Interviewer: The target is the N-6 adenine-specific DNA methylase YitW from Fructobacillus: MANQKEMQKKITTSLSRVIDPELKIDIVNLGLINQVTVQGNRAIVDLTLTTLGCPLTKILENDIRNQLLSLSEIQEVEVVLTWEPAWNRGRLSPYARIALGL

The starting nanobody is: EVQLVESGGGLVQPGGSLRLSCAASGFDFDFAAMSWVRQAPGKGLEWVATIIAFNDGTDYVDSVKGRFTISRDNAKKSLYLQMNSLRAEDTAVYYCAKRDGYDRSYYSRGQGTLVTVSS

Predicted structure:
Amino acid sequence: MANQKEMQKKITTSLSRVIDPELKIDIVNLGLINQVTVQGNRAIVDLTLTTLGCPLTKILENDIRNQLLSLSEIQEVEVVLTWEPAWNRGRLSPYARIALGL
Amino acid sequence: EVQLVESGGGLVQPGGSLRLSCAASGFDFDFAAMSWVRQAPGKGLEWVATIIAFNDGTDYVDSVKGRFTISRDNAKKSLYLQMNSLRAEDTAVYYCAKRDGYDRSYYSRGQGTLVTVSS
């Protein structure tokens, strides 16, 4: 049984490698990840869009899948899109706020 | 089984403060987005605030911005709502809520804790 704290660190580190190509900031710091559900070797990632119909959605989905599949504990990844409540600046980490001049 | 137990409600005068707590178990709390929702007497449920997993980003309904602060303590598997500058319209039963990872239209919530703001 994996330690929940260790698993959170692995997932956070992997997702932190997924960079928004326009903002040049990782999706964890941007607050695009609402939650992750892990059951056995399957992960479901709840991804929030910054705007409706974001053209980068497929790129980010693919990057998320690739990063999490590199973890030996994860063999299946599903990315689901959530936009309610809508993304807002309160979701930004302190680092991301500074990086965006906010 | 998901278990959510709210506490900290009570009677408070307008302008007062109150801190709600929610003890969580039966799921991976550290991975979950957590929310507070409330139900005023005779009304439907209103979403109040959410704190996301991983970076603790927050979001609030406009009517509570600047007055309420949602926070979490992953070590204690606990969710909090600090409520300041309380108003009569904040009177409600407050529920700790978790969106299901599989059926995202479903929310688990506890029994609630009553907050009454009255002179």

Designer: All structures and binding effects here are computed, not measured, and may be mistaken.

Interviewer: Numbering sequentially along each chain, what does Asn55Gly/Gly101Ser do to the nanobody?

Designer: It is expected to reduce affinity greatly. The CDR2 residue Asn55 hydrogen-bonds to the backbone of target Val28 and Arg91, while Gly101 in CDR3 only grazes the target. Losing those bonds may matter, but the variant has no reliable pose. The starting design remains the template, the best so far.

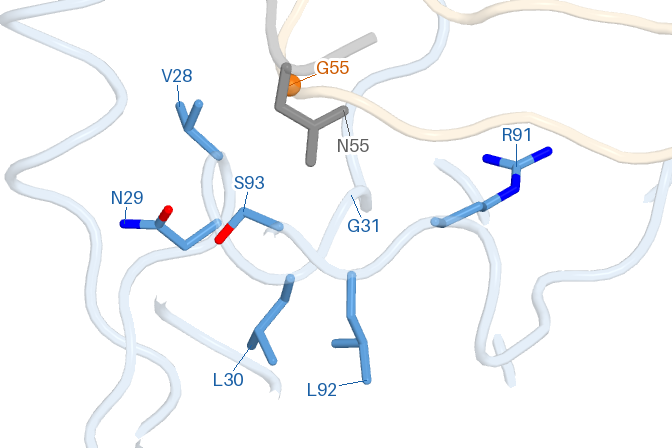
Asn55Gly, with the old residue gray, the new orange, and target residues including Val28 and Arg91 blue. The close-ups each come from a single predicted structure, whose polar contacts are dashed; a bond that most other predictions lack is treated as absent in the text.

Interviewer: And Phe54Glu/Asn55Asp, in CDR2?

Designer: Binding is far less likely, by the model. Phe54 lies against target Ile11, Ile33 and Val36. The new placement is uncertain, but that greasy patch probably suits negative charges poorly.

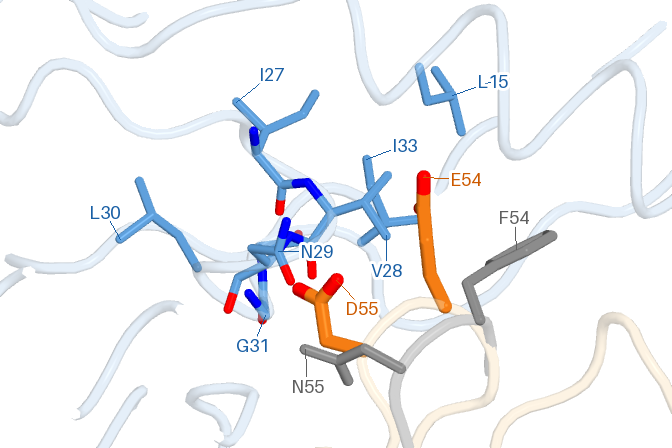
Phe54Glu/Asn55Asp laid onto the template's pose, near target Leu15, Val28 and Ile33.

Interviewer: What about Arg99Leu/Tyr102Asn, in CDR3?

Designer: Expected affinity falls. Arg99 hydrogen-bonds to the backbone of target Glu84, and Tyr102 rests on target Thr37, Gln39 and Ile44. With no dependable new pose, either substitution could be responsible.

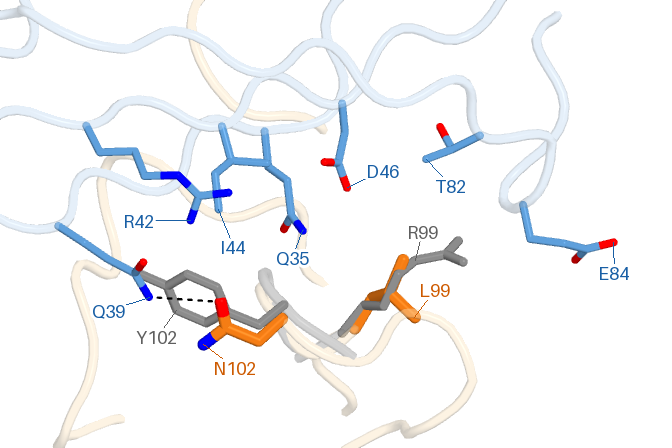
Arg99Leu/Tyr102Asn, with target Gln39, Ile44 and Glu84.

Interviewer: How does Phe54Tyr/Arg104Asn fare?

Designer: By the model, it is much less likely to bind. It adds a hydroxyl to a ring in hydrophobic surroundings and replaces the CDR3 arginine touching target Val80. The resulting contacts are unclear.

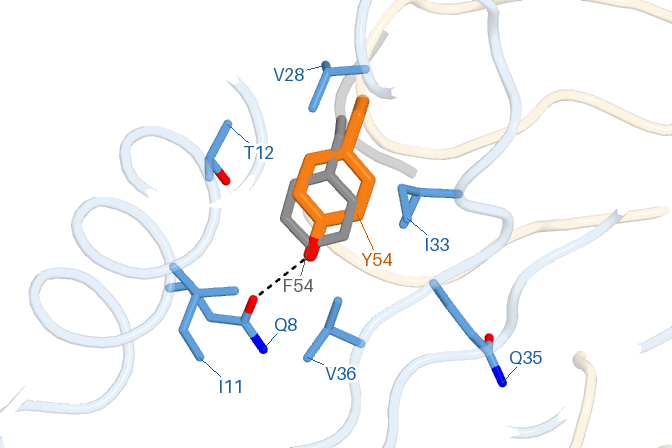
Phe54Tyr, with target Ile11, Ile33 and Val36.

Interviewer: And Phe31His/Gly101Tyr?

Designer: A large reduction in affinity is expected. Phe31, in CDR1, meets target Gln8, Ile11, Val36 and Val38. Polarity there or bulk at binder position 101 may be unwelcome, though the pose is too uncertain to tell.

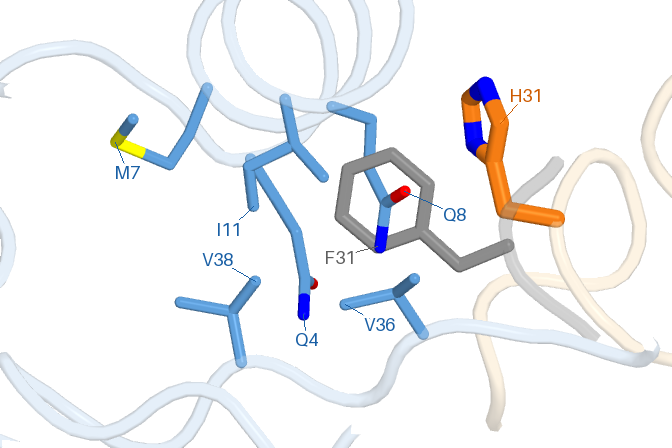
Phe31His, with target Gln8, Ile11, Val36 and Val38.

Interviewer: What comes of Asp28Gly/Ile52Val?

Designer: It is less likely to bind, by the model. Asp28 in CDR1 makes only glancing contact, while Ile52 in CDR2 fits against target Gly31, Asn34 and Arg91. Valine may fill that space less well, but no reliable pose shows this.

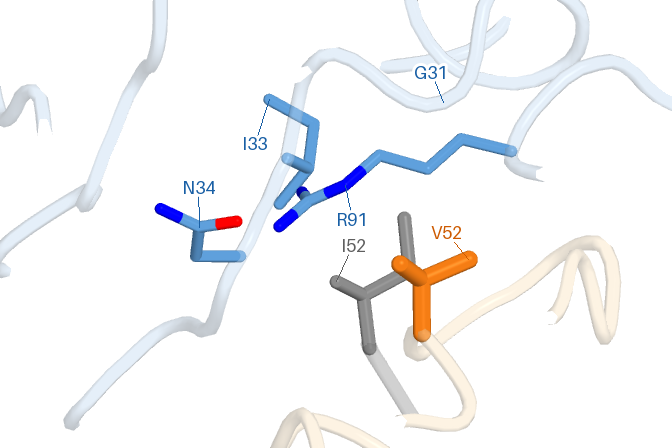
Ile52Val, with target Gly31, Asn34 and Arg91.

Interviewer: What about Asp30Phe, in CDR1?

Designer: This substitution is expected to enhance affinity greatly, and the variant becomes the template. Both side chains lie against target Gln8, though a ring may cover it better. Binder Asp28 gains contact with target Gln4 and a hydrogen bond to Gln8, while Phe54 loses contact with target Gln35.

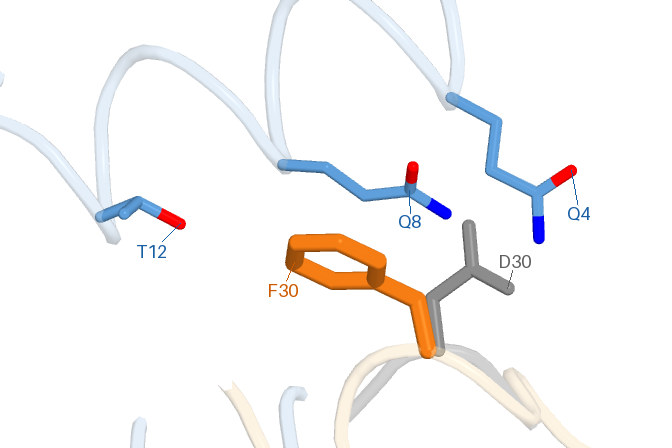
Asp30Phe, with target Gln4, Gln8 and Thr12.

Interviewer: And Phe30Ser/Ile52Thr?

Designer: Expected affinity drops sharply. Small polar residues replace the ring at target Gln8 and the isoleucine at target Gly31, Asn34 and Arg91. Lost packing is a plausible cause, although the pose is unresolved.

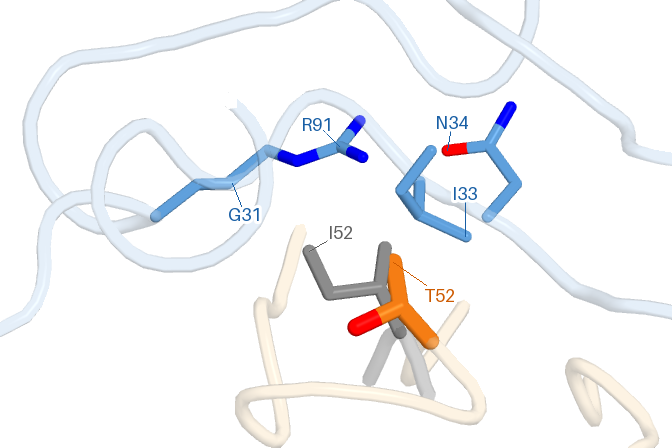
Ile52Thr, with target Gly31, Asn34 and Arg91.

Interviewer: What does Ile52Asn do?

Designer: It makes binding far less likely, by the model. Asparagine hydrogen-bonds to target Arg91 but gives up packing against Gly31 and Asn34, and binder Phe31 loses target Val38. New hydrogen bonds apparently cannot replace isoleucine's nonpolar fit.

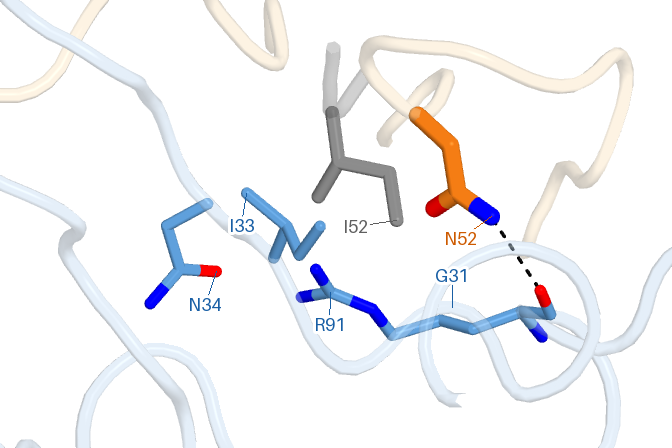
Ile52Asn, with target Gly31, Asn34 and Arg91.

Interviewer: And Tyr102Phe?

Designer: Affinity is expected to stay about the same, so the template keeps tyrosine. Phenylalanine gives up a hydrogen bond to target Gln39 but lies against Thr37, Gln39 and Ile44, suggesting the hydroxyl is dispensable in this setting.

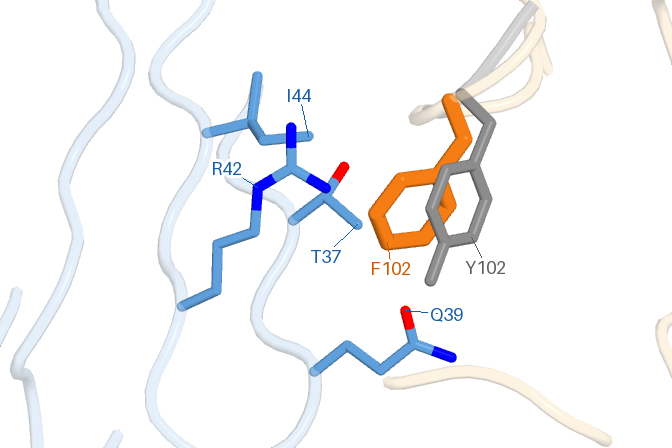
Tyr102Phe, with target Thr37, Gln39 and Ile44.

Interviewer: How about Arg99Phe/Arg104Ser?

Designer: That pair is expected to reduce affinity substantially. Here either side chain at binder position 99 merely brushes the target, while Ser104 loses arginine's contact with target Val80. These modest changes do not fully explain the drop.

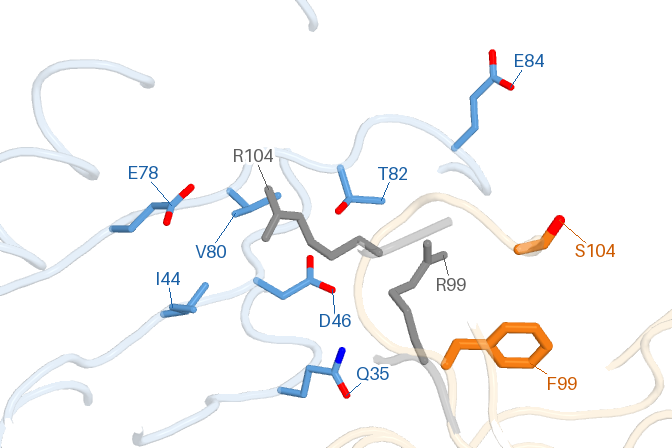
Arg99Phe/Arg104Ser, with target Gln35, Asp46, Val80 and Glu84.

Interviewer: What happens with Gly57Glu, in CDR2?

Designer: By the model, binding becomes much less likely. Glutamate reaches target Arg91 and Leu92, where glycine made little contact. However, binder Ile52 loses Arg91, and binder Asn55 and Thr58 lose hydrogen bonds to the backbone of target Asn29 and Gly90, respectively. The added side chain probably dislodges the loop.

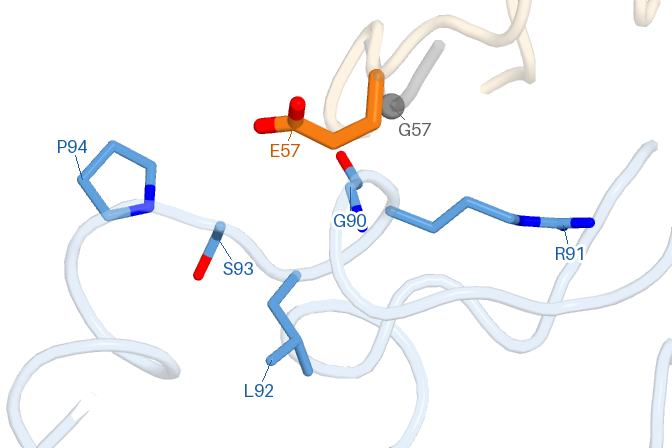
Gly57Glu, with target Gly90, Arg91 and Leu92.

Interviewer: And Phe31Leu/Asp59Leu?

Designer: A large gain in affinity is expected, and both substitutions enter the template. Leu31 keeps the backbone hydrogen bond with target Val36 but loses the ring's packing. In CDR2, Leu59 trades a hydrogen bond to target Asn88 for contact with Pro85 and Arg91, and framework Trp47 also reaches Pro85. That nonpolar cluster may help, but neither substitution can be credited alone.

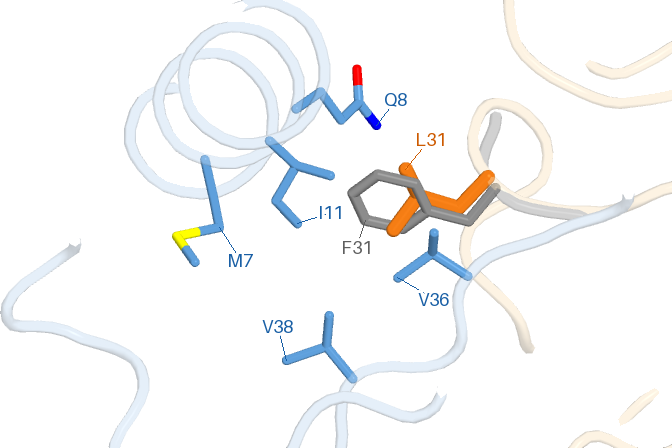
Phe31Leu, with target Gln8, Ile11 and Val36.

Interviewer: How does Ile52His/Arg104Phe fare?

Designer: Expected affinity falls steeply. Rings replace Ile52, beside target Gly31, Asn34 and Arg91, and binder Arg104, beside target Val80. Either may fit poorly, and no trustworthy pose distinguishes them.

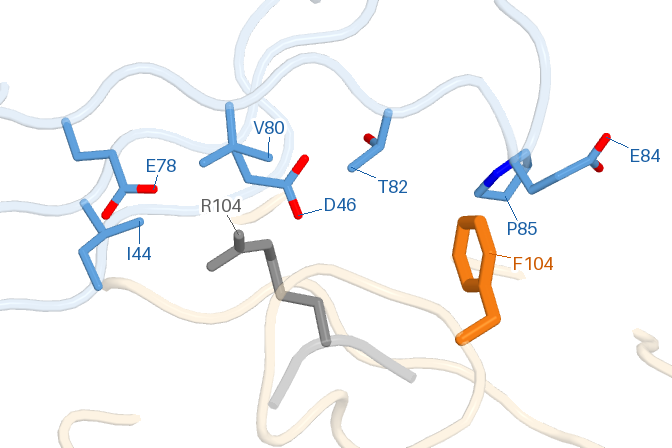
Arg104Phe laid onto the template's pose, near target Val80 and Thr82.

Interviewer: What does Phe30Asp do in this template?

Designer: It is expected to reduce affinity, so phenylalanine stays. Aspartate touches target Gln4 and Gln8, but binder Asp28 loses its hydrogen bond to Gln8, and Phe54 loses target Leu15. The ring may work partly by positioning its neighbours.

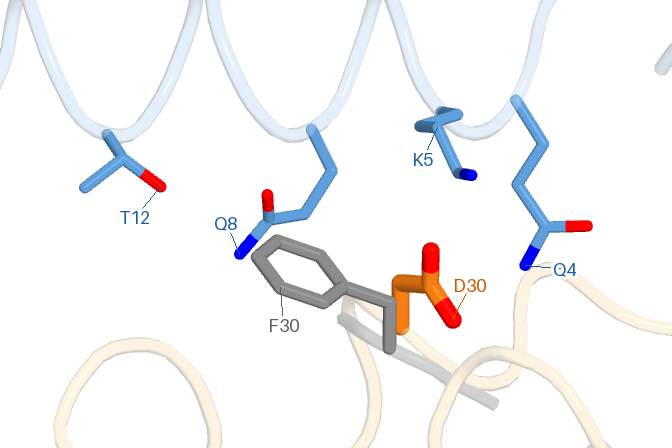
Phe30Asp, with target Gln4, Gln8 and Thr12.

Interviewer: And Ala32Gly/Phe54Tyr?

Designer: This variant is far less likely to bind, by the model. Ala32 in CDR1 hardly meets the target, whereas Phe54 nestles among target Ile11, Thr12, Leu15, Ile33 and Val36. A looser loop or the added hydroxyl could be responsible; the pose is uncertain.

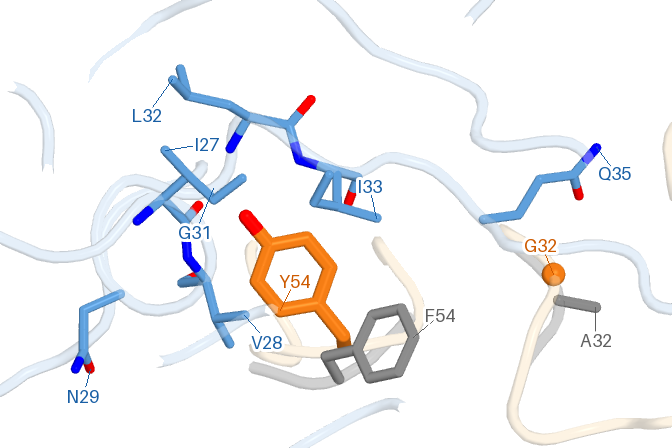
Ala32Gly/Phe54Tyr laid onto the template's pose, near target Val28, Ile33 and Gln35.

Interviewer: What about Gly101Ser/Arg104Pro?

Designer: It is more likely to bind, by the model, and becomes the template. Where glycine only skimmed the surface, Ser101 hydrogen-bonds to target Thr37 and touches Ile44. Pro104 meets target Thr82 instead of Val80, and binder Arg99 gains a hydrogen bond to Thr82. Together they may seat CDR3 better.

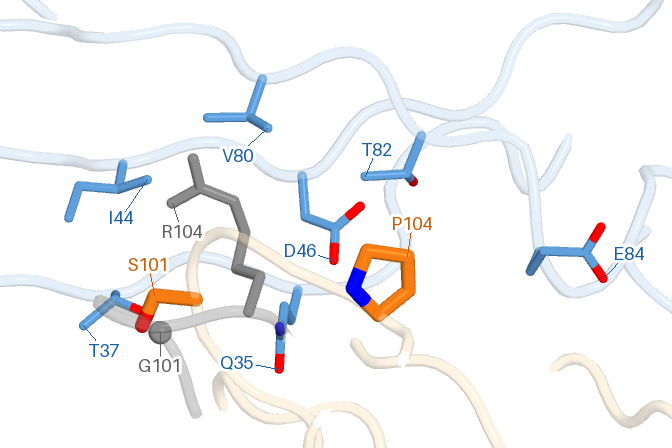
Gly101Ser/Arg104Pro, with target Thr37, Ile44, Val80 and Thr82.

Interviewer: And Phe54Tyr/Tyr102Trp?

Designer: These are expected to reduce affinity greatly. Tyr54 keeps most of phenylalanine's contacts but loses target Leu15. Trp102 exchanges hydrogen bonds with target Arg42 and Glu78 for bonding to Gln39, and binder Ser101 loses target Ile44. Every variant containing Tyr54 fares poorly, though always alongside another substitution.

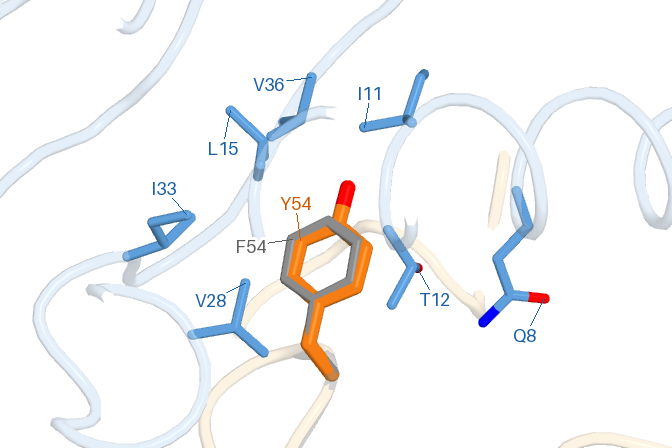
Phe54Tyr, with target Ile11, Leu15, Ile33 and Val36.

Interviewer: Which design is best overall?

Designer: The one carrying Asp30Phe/Phe31Leu/Asp59Leu/Gly101Ser/Arg104Pro, which by the model is far more likely to bind than the start: EVQLVESGGGLVQPGGSLRLSCAASGFDFFLAAMSWVRQAPGKGLEWVATIIAFNDGTLYVDSVKGRFTISRDNAKKSLYLQMNSLRAEDTAVYYCAKRDSYDPSYYSRGQGTLVTVSS

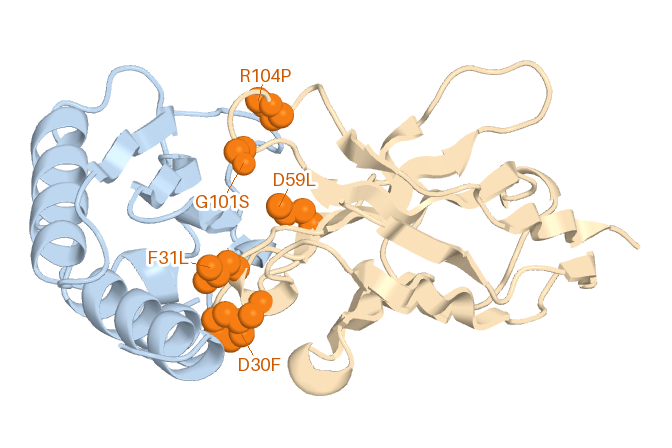
The final complex, with the target pale blue, the binder pale orange and the substituted side chains as orange spheres.

Interviewer: What does this target want from a binder?

Designer: The predictions favor a hydrophobic CDR2: Phe54 against target Ile11, Leu15, Ile33 and Val36, Ile52 against target Gly31, Asn34 and Arg91, and Leu59 with framework Trp47 at target Pro85. Binder Leu31, Ala53, Asn55 and Thr58 add hydrogen bonds to the target backbone. In CDR1, the predictions favor Phe30 beside Asp28 at target Gln8. In CDR3, they favor small, polar Ser101 paired with Pro104, an aromatic ring of tyrosine's or phenylalanine's size at 102, and Arg99, which forms a salt bridge with target Asp46.

They disfavor asparagine at binder position 52, glutamate at 57 and, less certainly, polar groups at 54. A new contact seems not to pay when it unseats existing ones.